Student: The target is a DUF3783 domain-containing protein from an unclassified Bacteroides, possibly just one domain of it: MKEVLLYNLNNEKGKRIREVCASLSVSCRDITPADYLETIGALAGIVGYPRRHTPAGPAFGEEMMIFCDFNSDDIYNFLSRSKAAGIAPVHLKAALTPHNVQWNSLQIREELLKEHAAMNGGSAK

The starting minibinder is: MRIRFSRRHRGFLEYLYRKLREMGLSDEEAEDIIERAYEKFLRKGEGSENSAVALVAFVLEER

Here is the predicted structure of the unmutated complex.
């Protein structure tokens, strides 16, 4: 039920993130370009969001995580434990919501990139 | 707590304040962290679809 969708984390960092997920009894899954144009609801297996067998979307390089079925405590616990384990932050992060459940991975990435770029003046250290 | 917030985020910021106090931070330390995190959040843009995730991340960064 609770699940983290992982993008561009098929590596040692992702392995450590999967260990955090296991310690919290949270499922996790790698999402590849073959699935980028499916809705997040379809990827999360939510009833009413069937897979449409879309073509592959364009690859991208940024790490990203999407938290499915996470409440406030779940988000806090995951991020706190990841920090305690010494895992470097994944900058593109989103929780699945009623608004974005119909979006695909590229649409969520685009929104997160816009938000990240807007902060470029505040990171001067 | 005396931090001025928008109505949309006040309840969640109070939740994060309580989490910081439960961890042993003083009222002043917790309020300072929340204020700095919220200032960063506002620069990111109000109305973000992912406000909860962003606020938690900023709070953890400031601690």
């Amino acid at each position: 039920m609770k699940e983290v969708l992982l993008y561009n984390l098929n590596n040692e960092k992702g392995k450590r993130i999967r260990e955090v997920c296991a310690s919290l009894s949270v499922s996790c899954r790698d999402i590849t370009p073959a699935d980028y144009l499916e809705t997040i609801g379809a990827l999360a297996g939510i009833v009413g969001y069937p897979r449409r067998h879309t073509p592959a979307g364009p690859a991208f390089g940024e790490e990203m995580m999407i938290f499915c079925d996470f409440n406030s405590d779940d988000i806090y616990n995951f991020l706190s434990r990841s920090k305690a384990a010494g895992i470097a932050p994944v900058h593109l992060k989103a929780a699945l919501t009623p608004h974005n459940v119909q979006w695909n991975s590229l649409q969520i990435r685009e929104e997160l990139l816009k938000e990240h770029a807007a902060m470029n003046g505040g990171s001067a250290k | 707590m005396r931090i001025r917030f928008s109505r949309r985020h006040r309840g969640f910021l109070e939740y994060l304040y309580r989490k910081l106090r439960e961890m042993g931070l003083s009222d002043e330390e917790a309020e300072d962290i929340i204020e700095r995190a919220y200032e960063k959040f506002l620069r990111k843009g109000e109305g973000s679809e992912n406000s909860a995730v962003a606020l938690v991340a900023f709070v953890l960064e400031e601690r």

Where do they meet?

Tutor: The target offers a helical stretch including S72, D73, I75, Y76, N77, L79, S80 and K83, strand residues F67 and K93 to A95, a loop with T97, H99 and N100, and another helix bearing L112, E115 and M119. The binder faces these with three helices and the loop before helix 3. All structures and binding effects here are computed predictions, not measurements.

Student: Take the starting design as the reference, to be replaced whenever a mutant improves on it. Binder L60, in helix 3, packs against target Y76, L79 and S80. What does L60R do?

Tutor: It makes a far poorer predicted binder, with no reliable placement on the target. Leucine probably suits this largely nonpolar patch, where arginine's charge would be costly to bury.

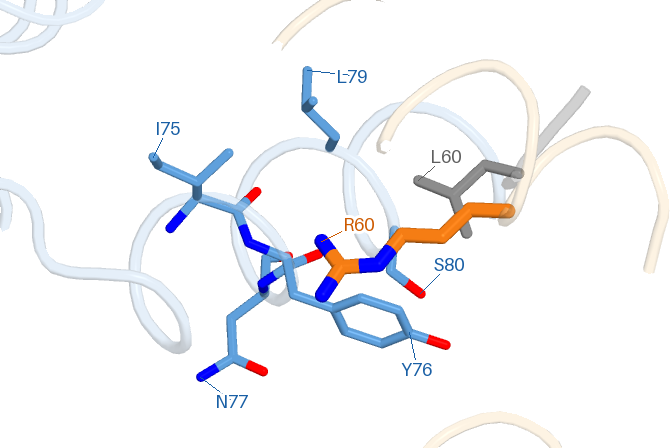
L60R laid onto the earlier design's pose near target Y76, L79 and S80, with the old side chain gray, the new orange and target residues blue. Throughout, dashed lines are the polar contacts of just the one model drawn; some don't hold up in repeat predictions, and the text doesn't count them.

Student: In binder helix 1, Y15 rests on target S72 and hydrogen bonds to D73. What about Y15L?

Tutor: This mutant is a much poorer predicted binder, and its position is uncertain. Leucine has neither the ring nor the hydroxyl, and either may matter at this polar spot.

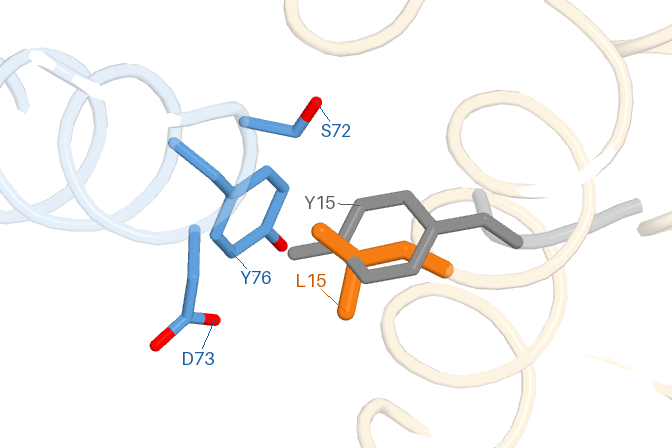
Y15L beside target S72, D73 and Y76.

Student: Binder R43, in helix 2, only grazes target A118 and M119. And R43N?

Tutor: Predicted binding is about the same, so the reference stays. Asparagine still brushes A118, and this peripheral position seems to contribute little with either residue.

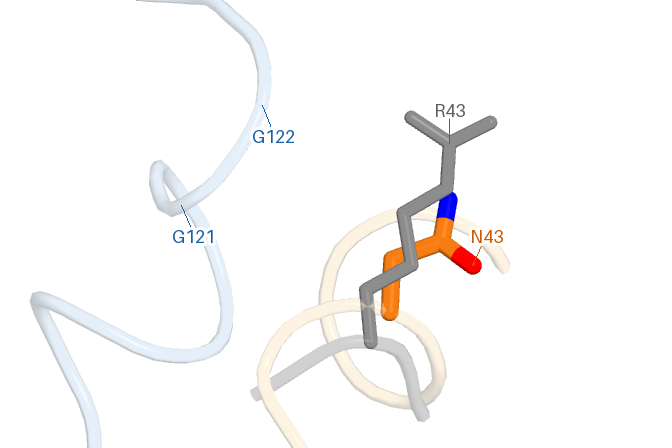
R43N with target G121 and G122.

Student: Binder A57, in helix 3, lightly touches target L79 and K93. How does A57M fare?

Tutor: It is a poorer predicted binder, without a dependable docking arrangement. A long methionine may need more room than the gap allows.

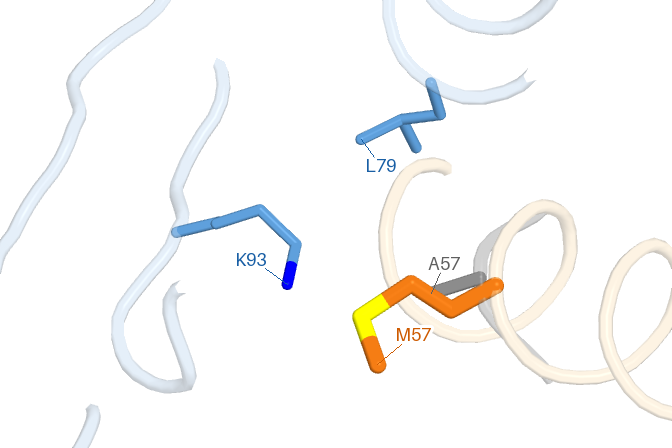
A57M near target L79 and K93.

Student: On the same helix, binder E61 just reaches target K83. What happens with E61H?

Tutor: The result is a far poorer predicted binder that cannot be placed with confidence. Losing a negative charge near the lysine could contribute, but so faint a contact hardly explains so large a drop.

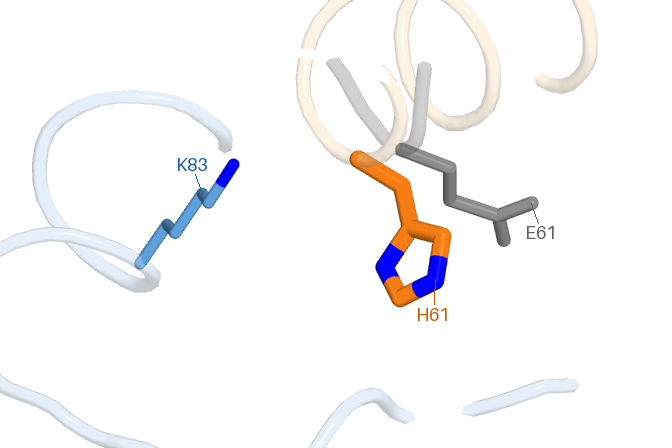
E61H near target K83.

Student: Binder V56, also in helix 3, packs against target I75, Y76 and L79. What of V56I?

Tutor: That gives a better predicted binder and becomes the reference. Isoleucine keeps I75 and Y76, though it no longer packs on L79. Its extra carbon may fill the hydrophobic surface more snugly.

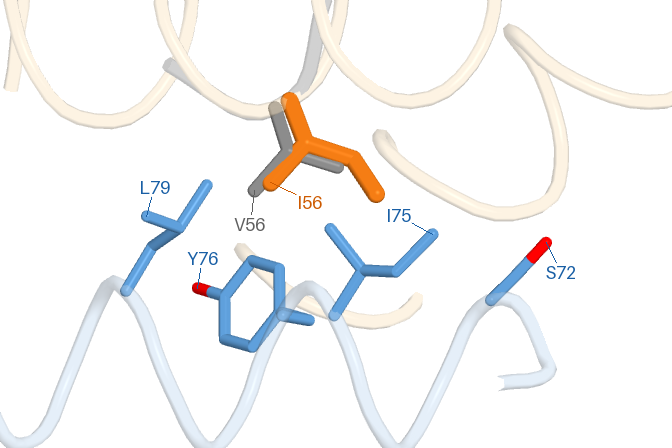
V56I among target S72, I75, Y76 and L79.

Student: Binder A52, early in helix 3, has no consistent contact with the target. What does A52R bring?

Tutor: A better predicted binder again, so the reference now carries V56I and A52R. The arginine only skims target S72, while binder Y15 gains a hydrogen bond to the S72 backbone. A long polar side chain may help settle this edge, though its direct contact explains little.

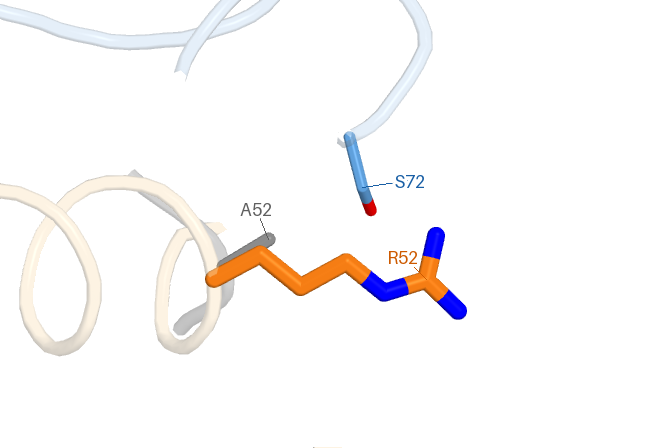
A52R beside target S72.

Student: Binder V53, next along the helix, nestles among target F67, I75, K93, A94 and A95. How about V53I?

Tutor: The mutant is a poorer predicted binder. Isoleucine touches the same five residues, so the contacts do not reveal why. My inference is that valine already fills the pocket.

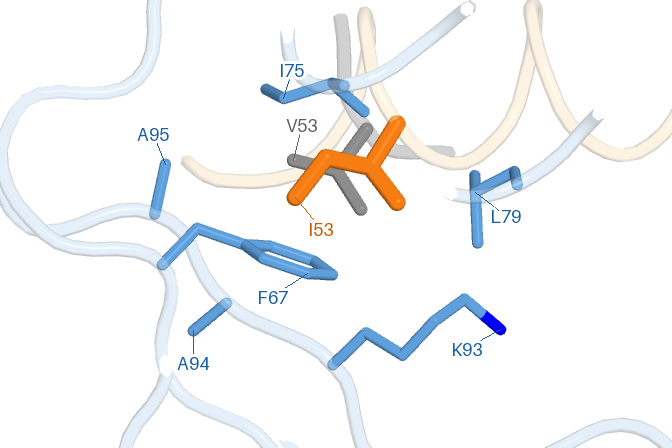
V53I among target F67, I75, K93, A94 and A95.

Student: In the binder's loop, N50 lies against target A94 and hydrogen bonds to the backbone of A95. What follows from N50Q?

Tutor: Another poorer predicted binder. Glutamine loses the hydrogen bond and merely brushes A94, A95 and E115. Binder K44 loses target E115 and M119, although binder F41 picks up M119 and I56 picks up S72. The longer side chain probably carries the amide out of register with the strand.

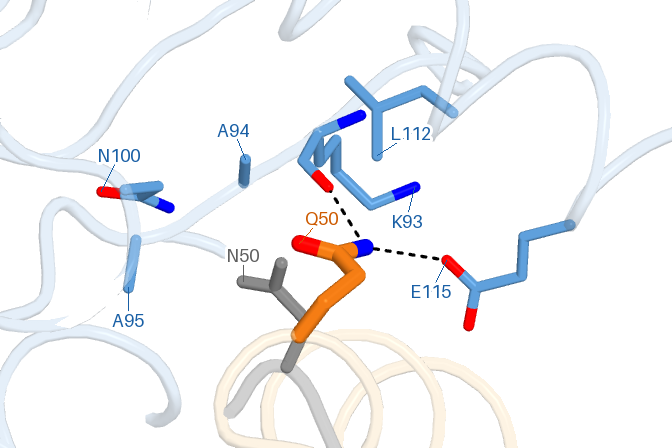
N50Q near target A94, A95 and E115.

Student: Back to binder V53, in its pocket between target F67, I75 and the K93 to A95 strand. What about V53Y?

Tutor: That is a far poorer predicted binder, and no convincing complex emerges. If isoleucine is already a tight fit, a tyrosine ring presumably cannot be accommodated.

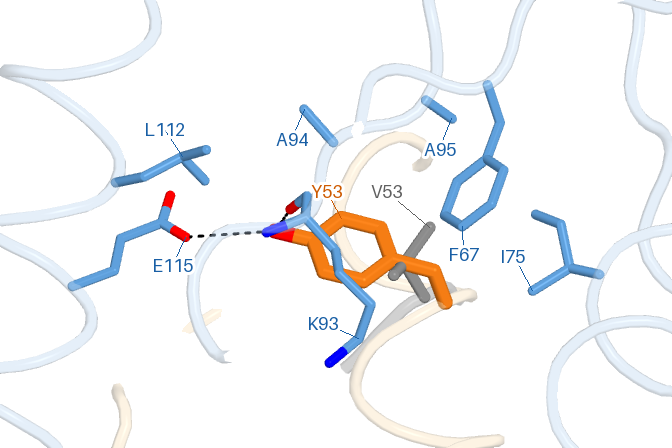
V53Y with target F67, I75 and K93 to A95.

Student: Now a pair, F12I with V53I. Binder F12, in helix 1, packs on target S72, and V53 occupies that same pocket. What is the result?

Tutor: Neither a better nor a poorer predicted binder, so the reference stands. I12 scarcely reaches S72, and I53 keeps the pocket contacts. Binder Y15 loses its bond to the S72 backbone, and K44 its salt bridge to target E115. Since V53I alone does worse on this reference, F12I may compensate, but the contacts do not show how.

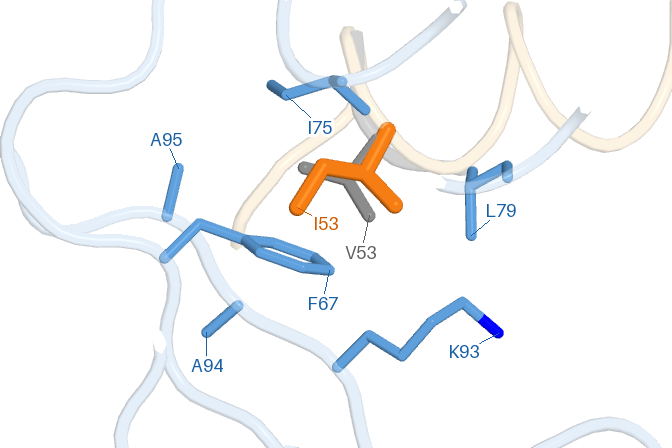
The pair's V53I substitution among target F67, I75 and K93 to A95.

Student: Binder N50 has its contact with target A94 and its bond to the A95 backbone. How does N50Y do?

Tutor: It comes out a much poorer predicted binder. Tyrosine packs against A94, E111 and L112, but the backbone bond disappears, as does binder K44's packing on E115. Added bulk apparently cannot replace a well-placed amide.

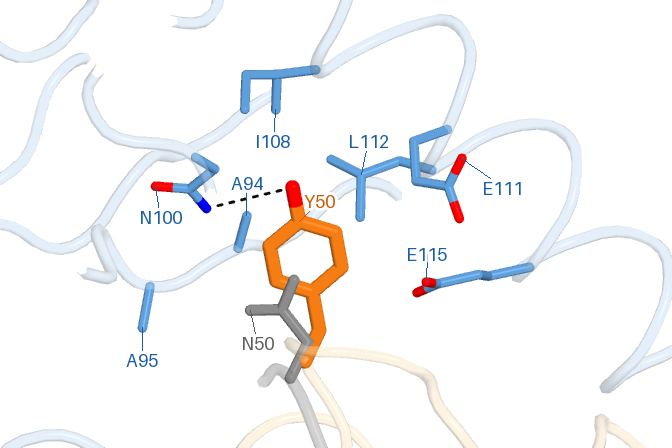
N50Y near target A94, A95, E111 and L112.

Student: Binder K44, in helix 2, lies along target E115 and M119 and forms a salt bridge with E115. And K44W?

Tutor: Tryptophan yields a poorer predicted binder. It still packs on both residues and hydrogen bonds to the E115 backbone, and binder N50 gains a bond to the K93 backbone. The salt bridge is gone, but the previous pair loses that without a net penalty, so the ring's bulk may matter as much as the missing charge.

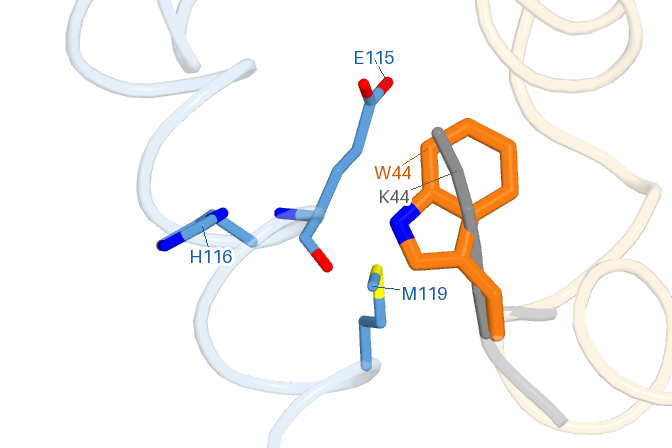
K44W against target E115, H116 and M119.

Student: Return to binder A57 and its light contact with target L79 and K93. What does A57V do?

Tutor: Predicted binding is essentially unchanged, and alanine stays. Valine touches the same two residues just as lightly. Binder N50 gains the K93 backbone bond, while K44 loses its salt bridge and V53 its contact with A95. There seems to be room for a compact side chain, though not for methionine.

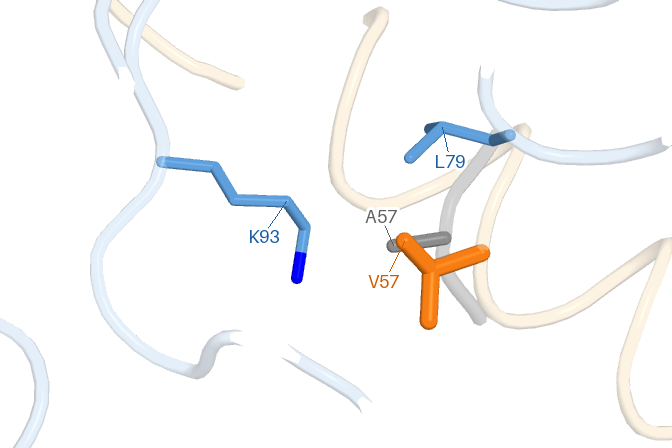
A57V near target L79 and K93.

Student: Next are K19R and M23E together, in binder helix 1. Both old residues pack on target Y76, and K19 also forms a salt bridge with D73. How do they fare?

Tutor: Together they make a better predicted binder, and both enter the reference. R19 retains the salt bridge and packing and adds a hydrogen bond to target N77. E23 packs on Y76 and now hydrogen bonds to it, while binder N50 bonds to the K93 backbone. The richer polar network is a plausible cause, but neither substitution can be credited alone.

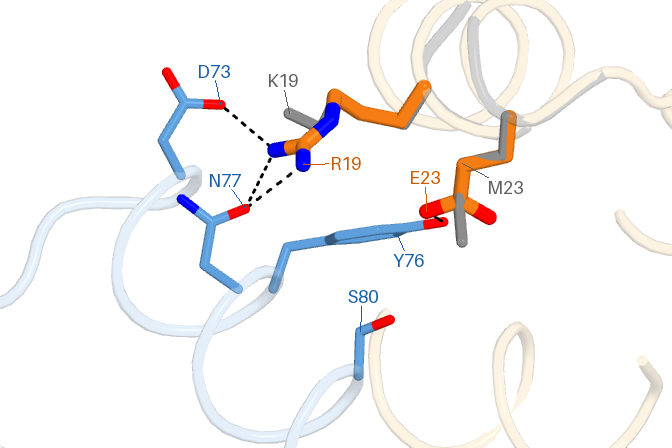
K19R and M23E facing target D73, Y76, N77 and S80.

Student: What about V53I with R63K? Binder V53 now contacts target F67, I75, K93 and A95, and R63, at the binder's tail, grazes K83.

Tutor: This mutant is a poorer predicted binder. I53 adds A94, and K63 brushes Y76, S80 and K83. However, binder N50 loses its bond to the K93 backbone, and R52 loses a hydrogen bond it makes to S72 in the reference. That fits crowding by isoleucine, though R63K may share the responsibility.

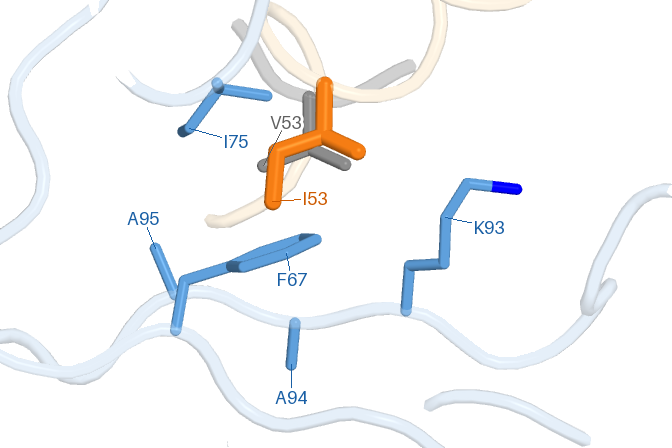
The pair's V53I substitution beside target F67, I75 and K93 to A95.

Student: In the reference, binder N50 bonds to the backbones of target K93 and A95 and rests on A94. What does N50I give?

Tutor: A poorer predicted binder. Isoleucine packs on A94, L112 and E115, while binder E49 gains packing on T97 and V53 on A94. Its side chain cannot hydrogen bond, however, and the extra packing seems not to repay the two lost bonds.

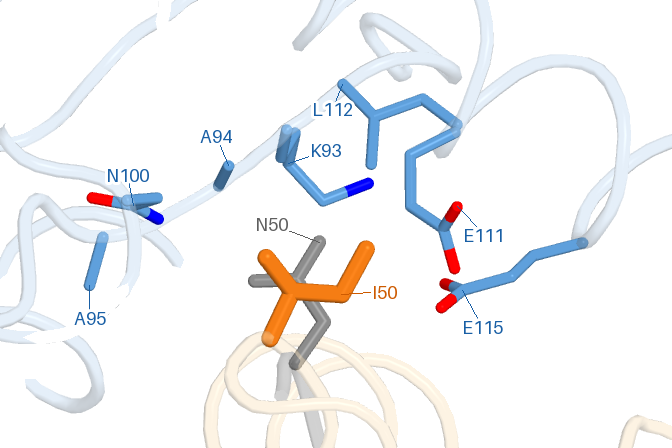
N50I near target K93 to A95, L112 and E115.

Student: Which design is best overall?

Tutor: The one carrying K19R, M23E, A52R and V56I. It is a far better predicted binder than the start, with a confidently modelled interface: MRIRFSRRHRGFLEYLYRRLREEGLSDEEAEDIIERAYEKFLRKGEGSENSRVALIAFVLEER

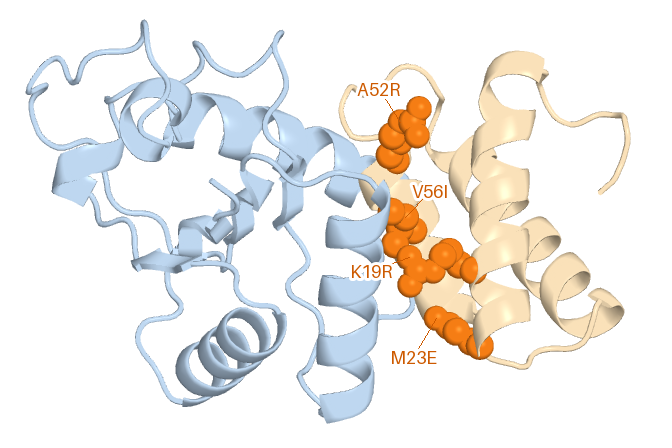
The final complex, with the target pale blue, the binder pale orange and the side chains that differ from the start as orange spheres.

Student: So what does this target want from a binder?

Tutor: The predictions favor a closely fitted hydrophobic core on binder helix 3: valine at 53 in the pocket by target F67 and I75, isoleucine at 56 against I75 and Y76, leucine at 60 against Y76, L79 and S80, and something small at 57.

Around that core, they favor precise polar partners. Binder N50 bonds to the target's strand backbone, Y15 and R52 engage the S72 and D73 edge, and R19 with E23 addresses D73, Y76 and N77. Binder K44, beside target M119, and E61, near K83, are worth keeping, though the reasons are less clear.

They argue against enlarging 53, putting a long side chain at 57 or a bulky ring at 44, burying arginine at 60, and giving up the hydrogen bonds of Y15 or N50 for nonpolar packing.